The target was the regulatory protein RecX from Marinilabiliaceae, or possibly one domain of it: MTFEQALLKASHICARQEKCIFDIQKKLNDWQVEPNIAQRVIDQLIKEKFIDEERYIRFYVKDKFLFNRWGKIKIRWQLKAKQISGKQVDTALEQINMGEYRQALAQLLIQKKRSIKNDDPFKTKASLIRYASSRGFEPPLIYQILDNEVMSDNK

The starting design was a minibinder of 66 residues: MSKEEIRELLARFKDRPGLKRMKTELITILADLWAYDEKTGSSDEELLDAINIVMNMLDVVEEKLQ

Computed backbone of the complex, before any changes:
């Protein structure tokens, strides 16, 4: 595959969906593009703004929080798996409104609680903690929201 | 498995290149576990425990790399 063929194919992918360097590098490897050509393609895609990792991070954080209902810990690790970390990730995560973040966690826990058929409140609380922490929410916040949820249930 | 239990298990492991390799592998395992959870949609308790354990392991490995 020539530089021009690889660039055209990769730019078409970027035009349809936001992609990071890691995503496109994987595609170029799958297409068996020679490494020097692959690097030139990536450099050109960045130069032409088909790839912009700051833009990707802002999109990724918003999308995963709002639509996948992920906590910040999960978003951070998933970005690290794409070799994306550092200050620009911290900045994007900090832009999530804390009130909105707390409300999302509360709704997640309320919905999960409805699906738990255990009468033991200790087992229910443990399951809710396990669930929310596995989705990347911070344990201190989980405990705080659960304490308010227990009080609001008025037994 | 708690972070404290993991700290005890890794207390004498001071090989920084080994810790960096461990971090890379744990990130991959975590991403795979999350992908499997999303695929099945069941939120199986044992799978959620595994995800939380791997996250705790990553936290401890990062502490040691500081």

The site on RecX was mostly helical, with the aromatic rings of Trp70, Trp77 and Tyr131 set among basic side chains. The binder met it with its second and third helices. Binder residues Ile27, Leu30, Trp34 and Leu58 gathered around the target's Trp77, while Leu48, Ile51, Asn52 and Met55 covered its Ser134. The binder's acidic groups formed salt bridges, Glu38 with Lys74, Glu62 with Lys80, and both Glu45 and Asp49 with Arg130.

All mutations were made in the binder. The structures and binding effects described here, however plausible, were computed and not measured.

## Variant 1: positions 35 and 48

Mutating alanine 35 to aspartate and leucine 48 to isoleucine gave higher predicted affinity than the starting design. Position 35, in helix 2, had no lasting contact in either form. In helix 3, Ile48 lay against the target's Arg130, Tyr131 and Ser134, as leucine had. The binder's Glu45 stopped packing against Arg130 but kept its salt bridge, and Asn52 lost its hydrogen bond to the target's Ser133. These contacts did not explain the gain. Both mutations were carried forward.

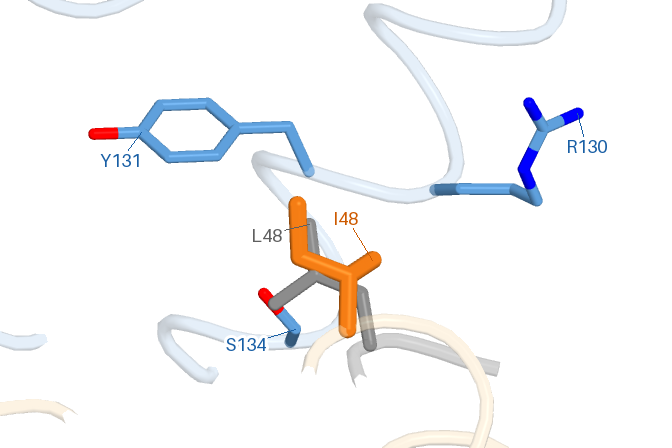
Leucine 48 (gray) to isoleucine (orange), with the target's Arg130, Tyr131 and Ser134 in blue. Here and below, any dashes link polar atoms that lie close in one sampled model; a bond that most other predictions lack is treated as absent in the text.

## Variant 2: positions 38 and 62

With glutamate 38 changed to glutamine and glutamate 62 to leucine, computed binding went down sharply from the best design so far. Glu38, in helix 2, had hydrogen-bonded to the target's Trp70 and paired with Lys74; Glu62, in helix 3, had rested on Trp77 and paired with Lys80. The variant could not be placed reliably, perhaps because neither replacement offered a negative charge to those lysines.

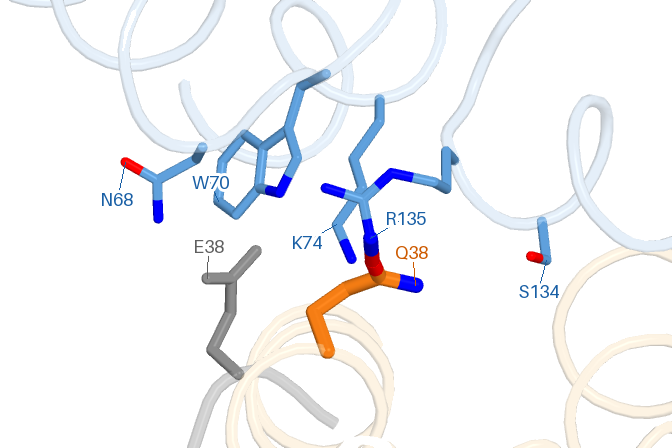
Glutamate 38 to glutamine, with the target's Trp70, Lys74 and Arg135.

## Variant 3: positions 38 and 45

Glutamate 38 to leucine, together with glutamate 45 to aspartate, left predicted affinity far lower. Leu38 no longer engaged the target's Trp70 or Lys74, and Asp45, in helix 3, lost the salt bridge to Arg130. Aspartate keeps the charge but is one methylene shorter, so that bridge probably depended on reach.

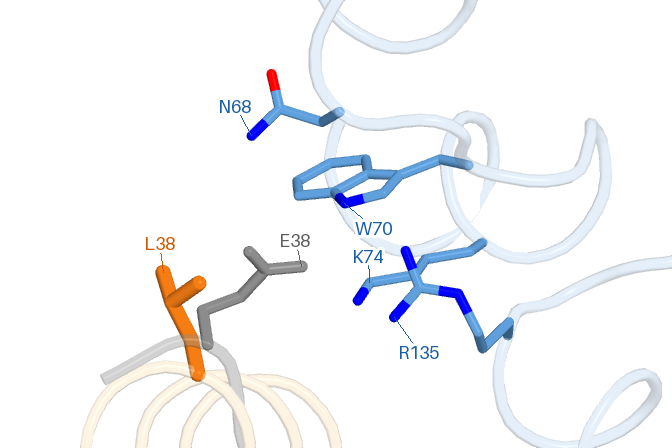
Glutamate 38 to leucine, shown with Trp70, Lys74 and Arg135 of RecX.

## Variant 4: positions 23 and 38

This variant combined lysine 23 to leucine with glutamate 38 to asparagine, and computed binding went down steeply. Leu23, in helix 2, removed a positive charge near the target's Lys80 and grazed Trp77. Asn38, however, kept no hold on Trp70 or Lys74, and the binder's Met55 came away from Ser134. Any relief of repulsion was apparently outweighed by these losses.

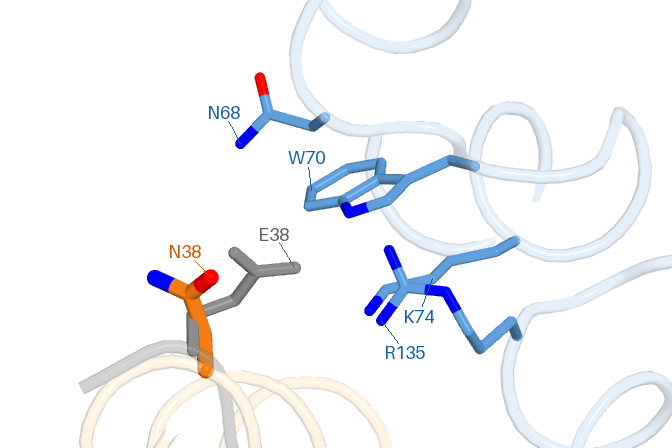
Glutamate 38 to asparagine, with target residues Trp70, Lys74 and Arg135.

## Variant 5: positions 23, 27, 30 and 38

Helix 2 received lysine 23 to phenylalanine, isoleucine 27 to serine, leucine 30 to arginine and glutamate 38 to leucine. Predicted affinity was much lower, and no dependable arrangement of the complex emerged. Ile27 and Leu30 had given the target's Trp77 a nonpolar cover. Making them polar while removing the acid facing Lys74 plausibly disrupted both patches, though no single mutation could be blamed.

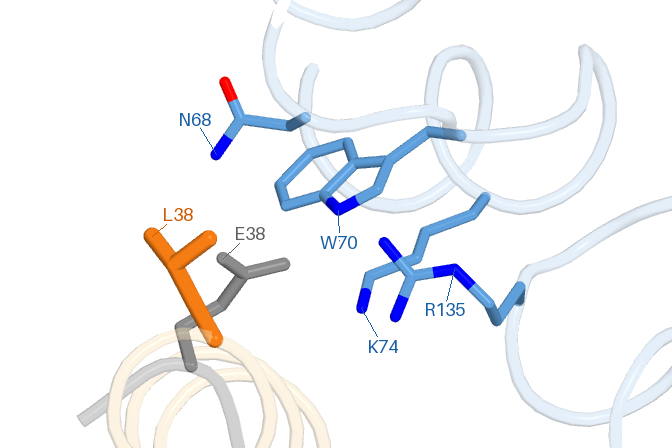
Glutamate 38 to leucine, drawn with the target's Asn68, Trp70, Lys74 and Arg135.

## Variant 6: positions 23, 31, 35 and 49

The mutations were lysine 23 to leucine, alanine 31 to valine, aspartate 35 to serine and aspartate 49 to serine. Computed binding went down by a wide margin, leaving the binder's position uncertain. Serine could not reproduce the salt bridge from Asp49 to the target's Arg130, and valine may have crowded Gln78 and Ala81, which Ala31 had only brushed.

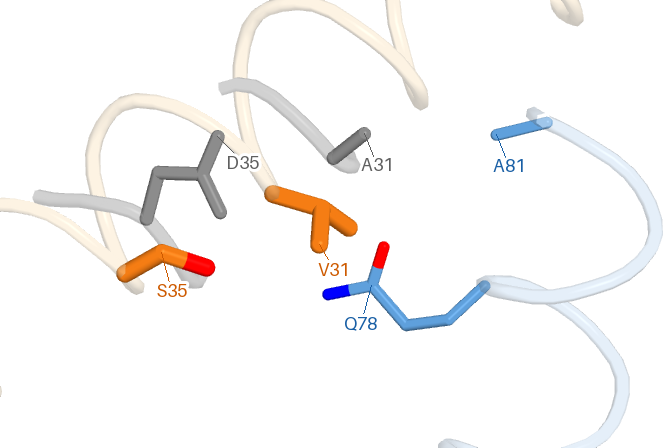
Alanine 31 to valine and aspartate 35 to serine, overlaid on the earlier design's pose with the target's Gln78 and Ala81.

## Variant 7: positions 31 and 45

After alanine 31 was mutated to glutamate and glutamate 45 to aspartate, predicted affinity was lower. Glu31, in helix 2, made the same glancing contact with the target's Gln78 and Ala81 as alanine. Asp45 again failed to pair with Arg130, making the shortened acid the likelier cause, although a cost from Glu31 could not be excluded.

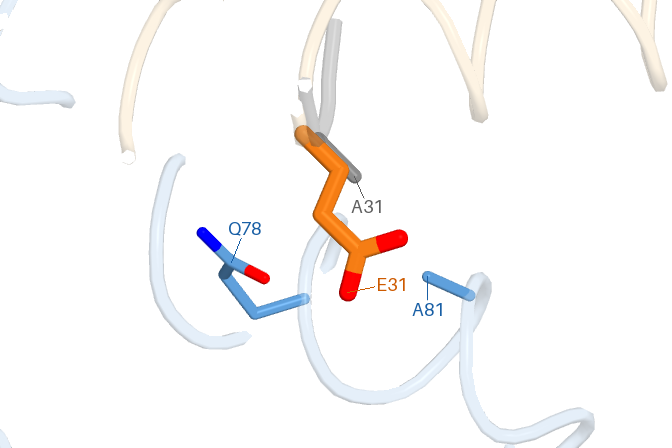
Alanine 31 to glutamate, with Gln78 and Ala81 of the target.

## Variant 8: positions 27, 38, 42 and 55

Isoleucine 27 to valine, glutamate 38 to aspartate, serine 42 to glycine and methionine 55 to isoleucine were introduced together, and computed binding went up. Val27 preserved the packing against the target's Trp77, Lys80 and Ala81. Asp38 gave up Trp70 but formed salt bridges with both Lys74 and Arg135. Since the similarly sized asparagine had held neither, charge seemed more important than length here.

In the loop between helices 2 and 3, where serine had found no regular partner, Gly42 made a backbone hydrogen bond to the target's Lys112, possibly helped by glycine's flexibility. Ile55 exchanged packing at Ser134 for faint contact with Ile73 and Ser133. Elsewhere in the binder, Lys23 settled against Trp77, Asn52 regained its hydrogen bond to Ser133, and Glu62 lost its bridge to Lys80. The credit could not be divided, and all four mutations entered the best design so far.

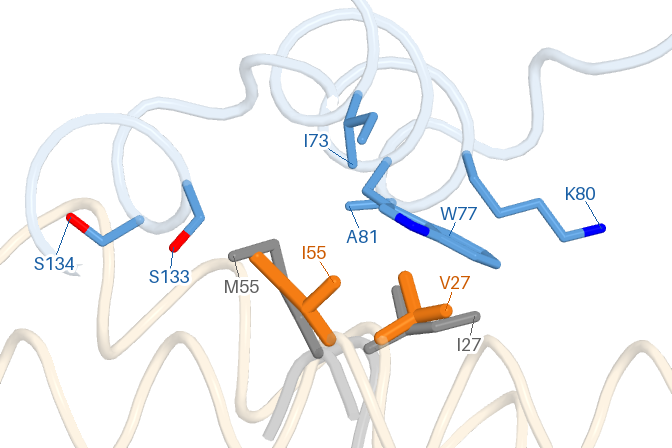
Isoleucine 27 to valine and methionine 55 to isoleucine, with the target's Ile73, Trp77, Lys80, Ala81, Ser133 and Ser134.

## Variant 9: positions 13 and 39

Phenylalanine 13 to tyrosine and lysine 39 to arginine left predicted affinity essentially unchanged. Neither position, one in a loop and one in helix 2, engaged RecX consistently before or after. These conservative mutations were not retained.

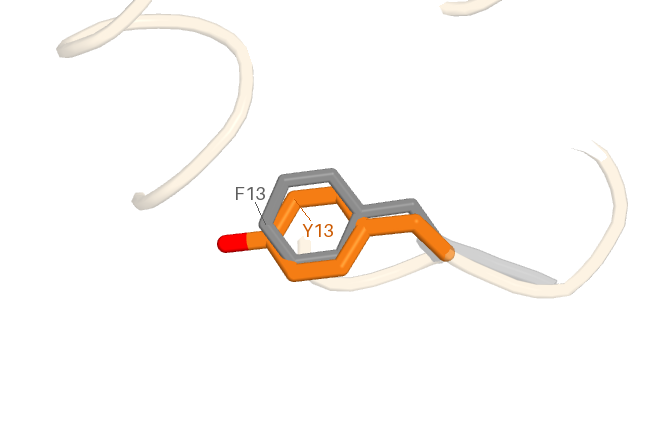
Phenylalanine 13 to tyrosine, with no target residue near enough to draw.

## Variant 10: positions 30, 31, 41 and 62

Leucine 30 to glutamate came with alanine 31 to serine, glycine 41 to serine and glutamate 62 to aspartate. Computed binding went down heavily, and the complex had no trustworthy geometry. Leu30 and Glu62 had both leaned on the target's Trp77, so a charge at one and a shorter chain at the other may have spoiled that packing. Ala31 and the loop residue Gly41 had only skimmed RecX, though serine might also have constrained the loop.

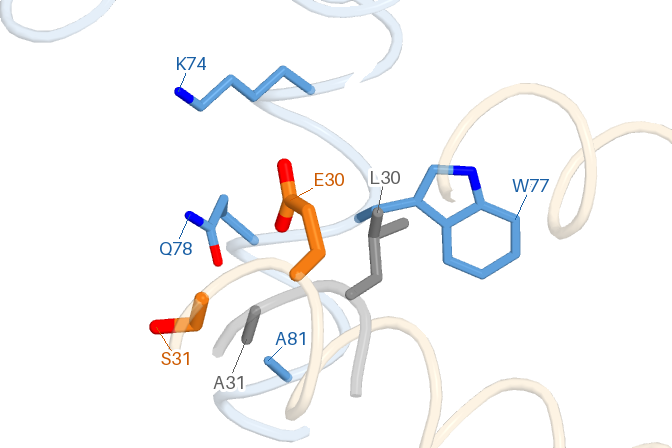
Alanine 31 to serine and leucine 30 to glutamate, superposed on the earlier design's pose with the target's Lys74, Trp77, Gln78 and Ala81.

## Variant 11: positions 30, 45, 58 and 62

With leucine 30 to phenylalanine, glutamate 45 to isoleucine, leucine 58 to asparagine and glutamate 62 to alanine, predicted affinity was far lower. The side chains around the target's Trp77 became bulkier at 30, polar at 58 and smaller at 62, while Ile45 could not pair with Arg130. Any of these could have contributed, and the placement was too uncertain to reveal new contacts.

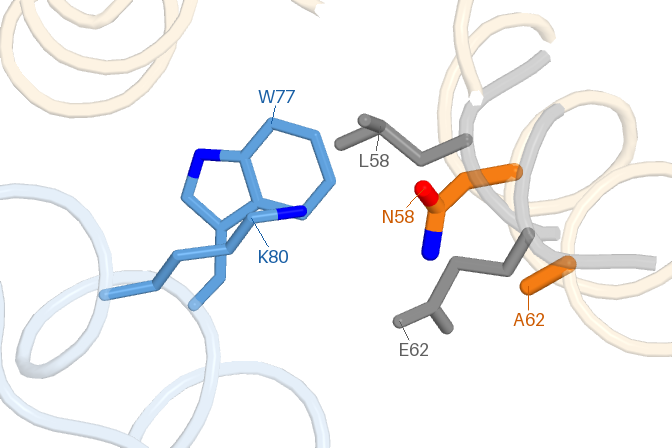
Leucine 58 to asparagine and glutamate 62 to alanine, with the target's Trp77 and Lys80.

## Variant 12: positions 17 and 53

Changing proline 17 to alanine and isoleucine 53 to valine hardly moved computed binding. Although they belonged to helices 2 and 3, these positions stayed out of the interface in both forms. Neither mutation was kept.

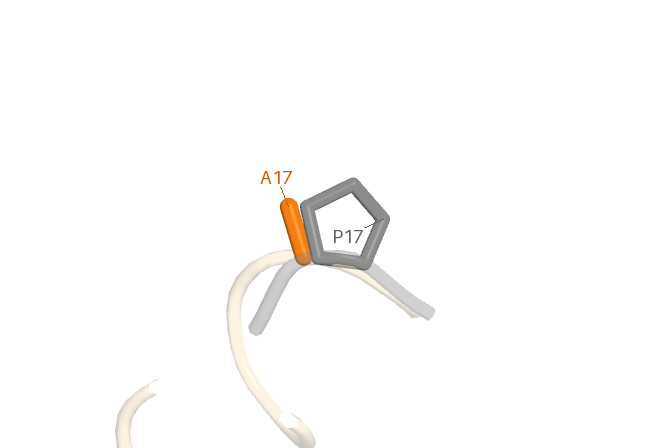
Proline 17 to alanine, too far from the target for any of its residues to appear.

## Variant 13: positions 30 and 45

Leucine 30 to serine, paired with glutamate 45 to glutamine, gave much lower predicted affinity and no well-defined complex. Serine offered little nonpolar surface to the target's Trp77, and glutamine had the length but not the charge for a salt bridge to Arg130. Either loss, or both, could have been responsible.

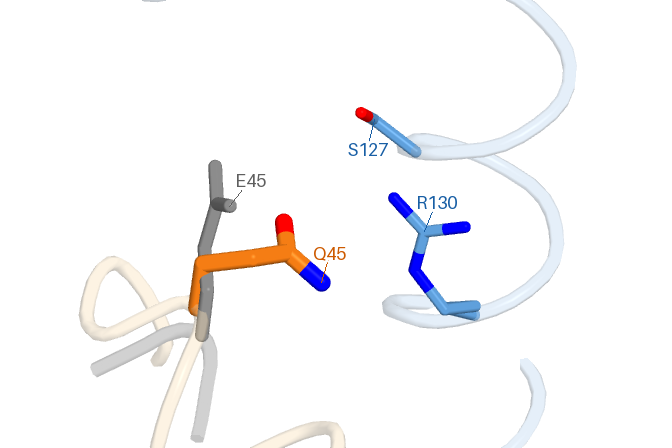
Glutamate 45 to glutamine, with Ser127 and Arg130 of RecX.

## Variant 14: positions 3 and 18

When lysine 3 was mutated to tyrosine and glycine 18 to threonine, predicted affinity stayed about level. These positions, in helices 1 and 2, lacked persistent target contacts before and after, and the best design so far stood.

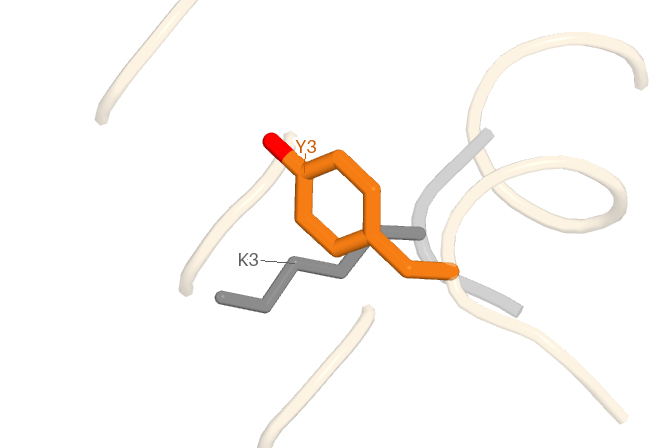
Lysine 3 to tyrosine, with no target residue within drawing range.

## Variant 15: positions 48 and 58

Isoleucine 48 to valine and leucine 58 to lysine, both in helix 3, sent computed binding far down. The smaller Val48 still met the target's Arg130 and Ser134 but no longer reached Tyr131. Lys58 remained against Trp77, bringing a charge that probably suited this nonpolar cluster and its basic surroundings poorly. The binder's Lys23 also lost its packing with Trp77, as did Asn52 with Ser133.

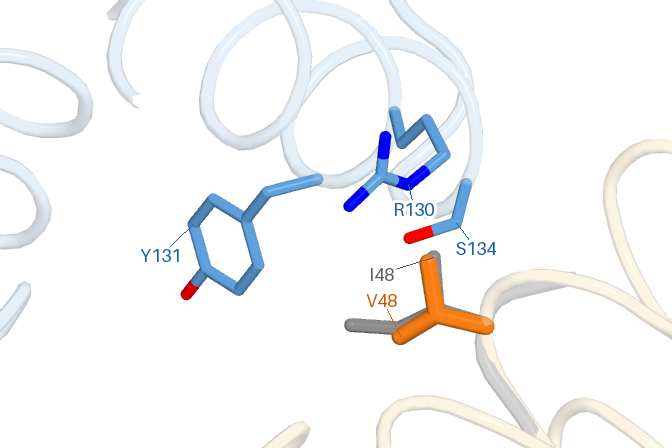
Isoleucine 48 to valine, with target residues Arg130, Tyr131 and Ser134.

## Variant 16: positions 23 and 32

With lysine 23 changed to methionine and aspartate 32 to glutamate, predicted affinity was higher. Lys23 had lain against the target's Trp77 but close to the like charge of Lys80; neutral Met23 touched both only lightly. Position 32, also in helix 2, remained without a stable contact, while the binder's Glu62 gained a salt bridge to Arg76. Reduced repulsion was a plausible explanation, although it was not isolated, and neutral residues at 23 had not rescued variants 4, 5 or 6. Both mutations were carried forward.

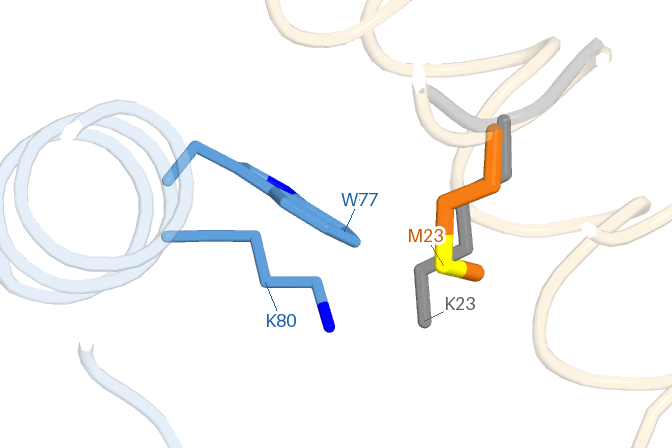
Lysine 23 to methionine, with Trp77 and Lys80 of the target.

## Variant 17: positions 42 and 52

Glycine 42 to methionine and asparagine 52 to aspartate brought computed binding down sharply, with no reliable placement on RecX. Asn52 had hydrogen-bonded to the target's Ser133 and to the backbone of Arg130 and Ser134. Aspartate lacks the amide's donor group and probably could not sustain that network, while methionine may have disturbed the loop's bond to Lys112.

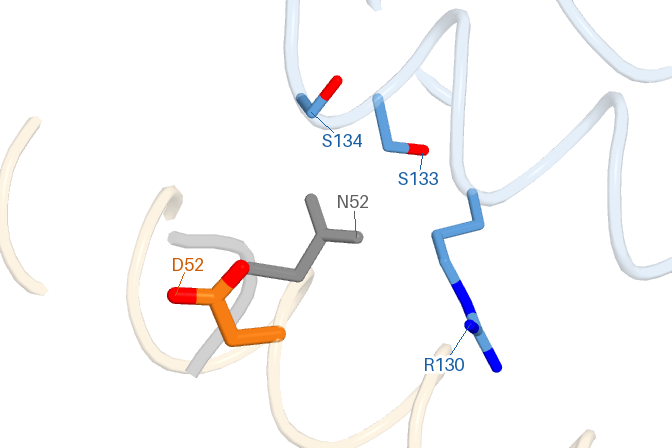
Asparagine 52 to aspartate, with the target's Arg130, Ser133 and Ser134.

## The resulting design and its site

Variant 16, which also carried the mutations of variants 1 and 8, was the best overall, with a confidently modelled interface and far higher predicted affinity than the starting design: MSKEEIRELLARFKDRPGLKRMMTELVTILAELWDYDDKTGGSDEELIDAINIVINMLDVVEEKLQ

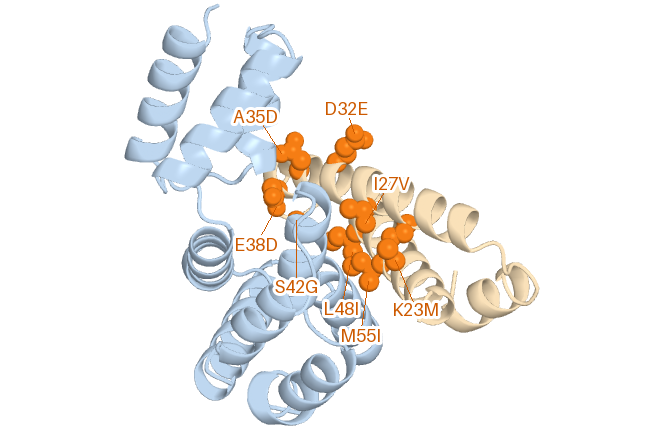
The final complex, with RecX in pale blue, the binder in pale orange and side chains that differ from the start as orange spheres.

The predictions favored a nonpolar cover for the target's Trp77, supplied by Val27, Leu30, Trp34 and Leu58, with neutral Met23 at its edge. Around the target's Ser134 they favored Ile48, large enough to reach Tyr131, alongside Ile51 and the hydrogen-bonding amide of Asn52. Trp34 and Ile51 were never varied, so their roles rested on contacts alone.

The basic side chains of RecX were best matched by acids of suitable reach: Asp38 for Lys74, Glu45 and Asp49 for Arg130, and Glu62 for Arg76. Gly42 added a backbone hydrogen bond to Lys112.

Because mutations always came in groups, the lessons for single positions remained inferences. Within that limit, the predictions argued against neutralizing those acids, shortening the side chains at 45 or 48, placing polar or charged residues at 27, 30 or 58, and replacing Gly42 and Asn52 together.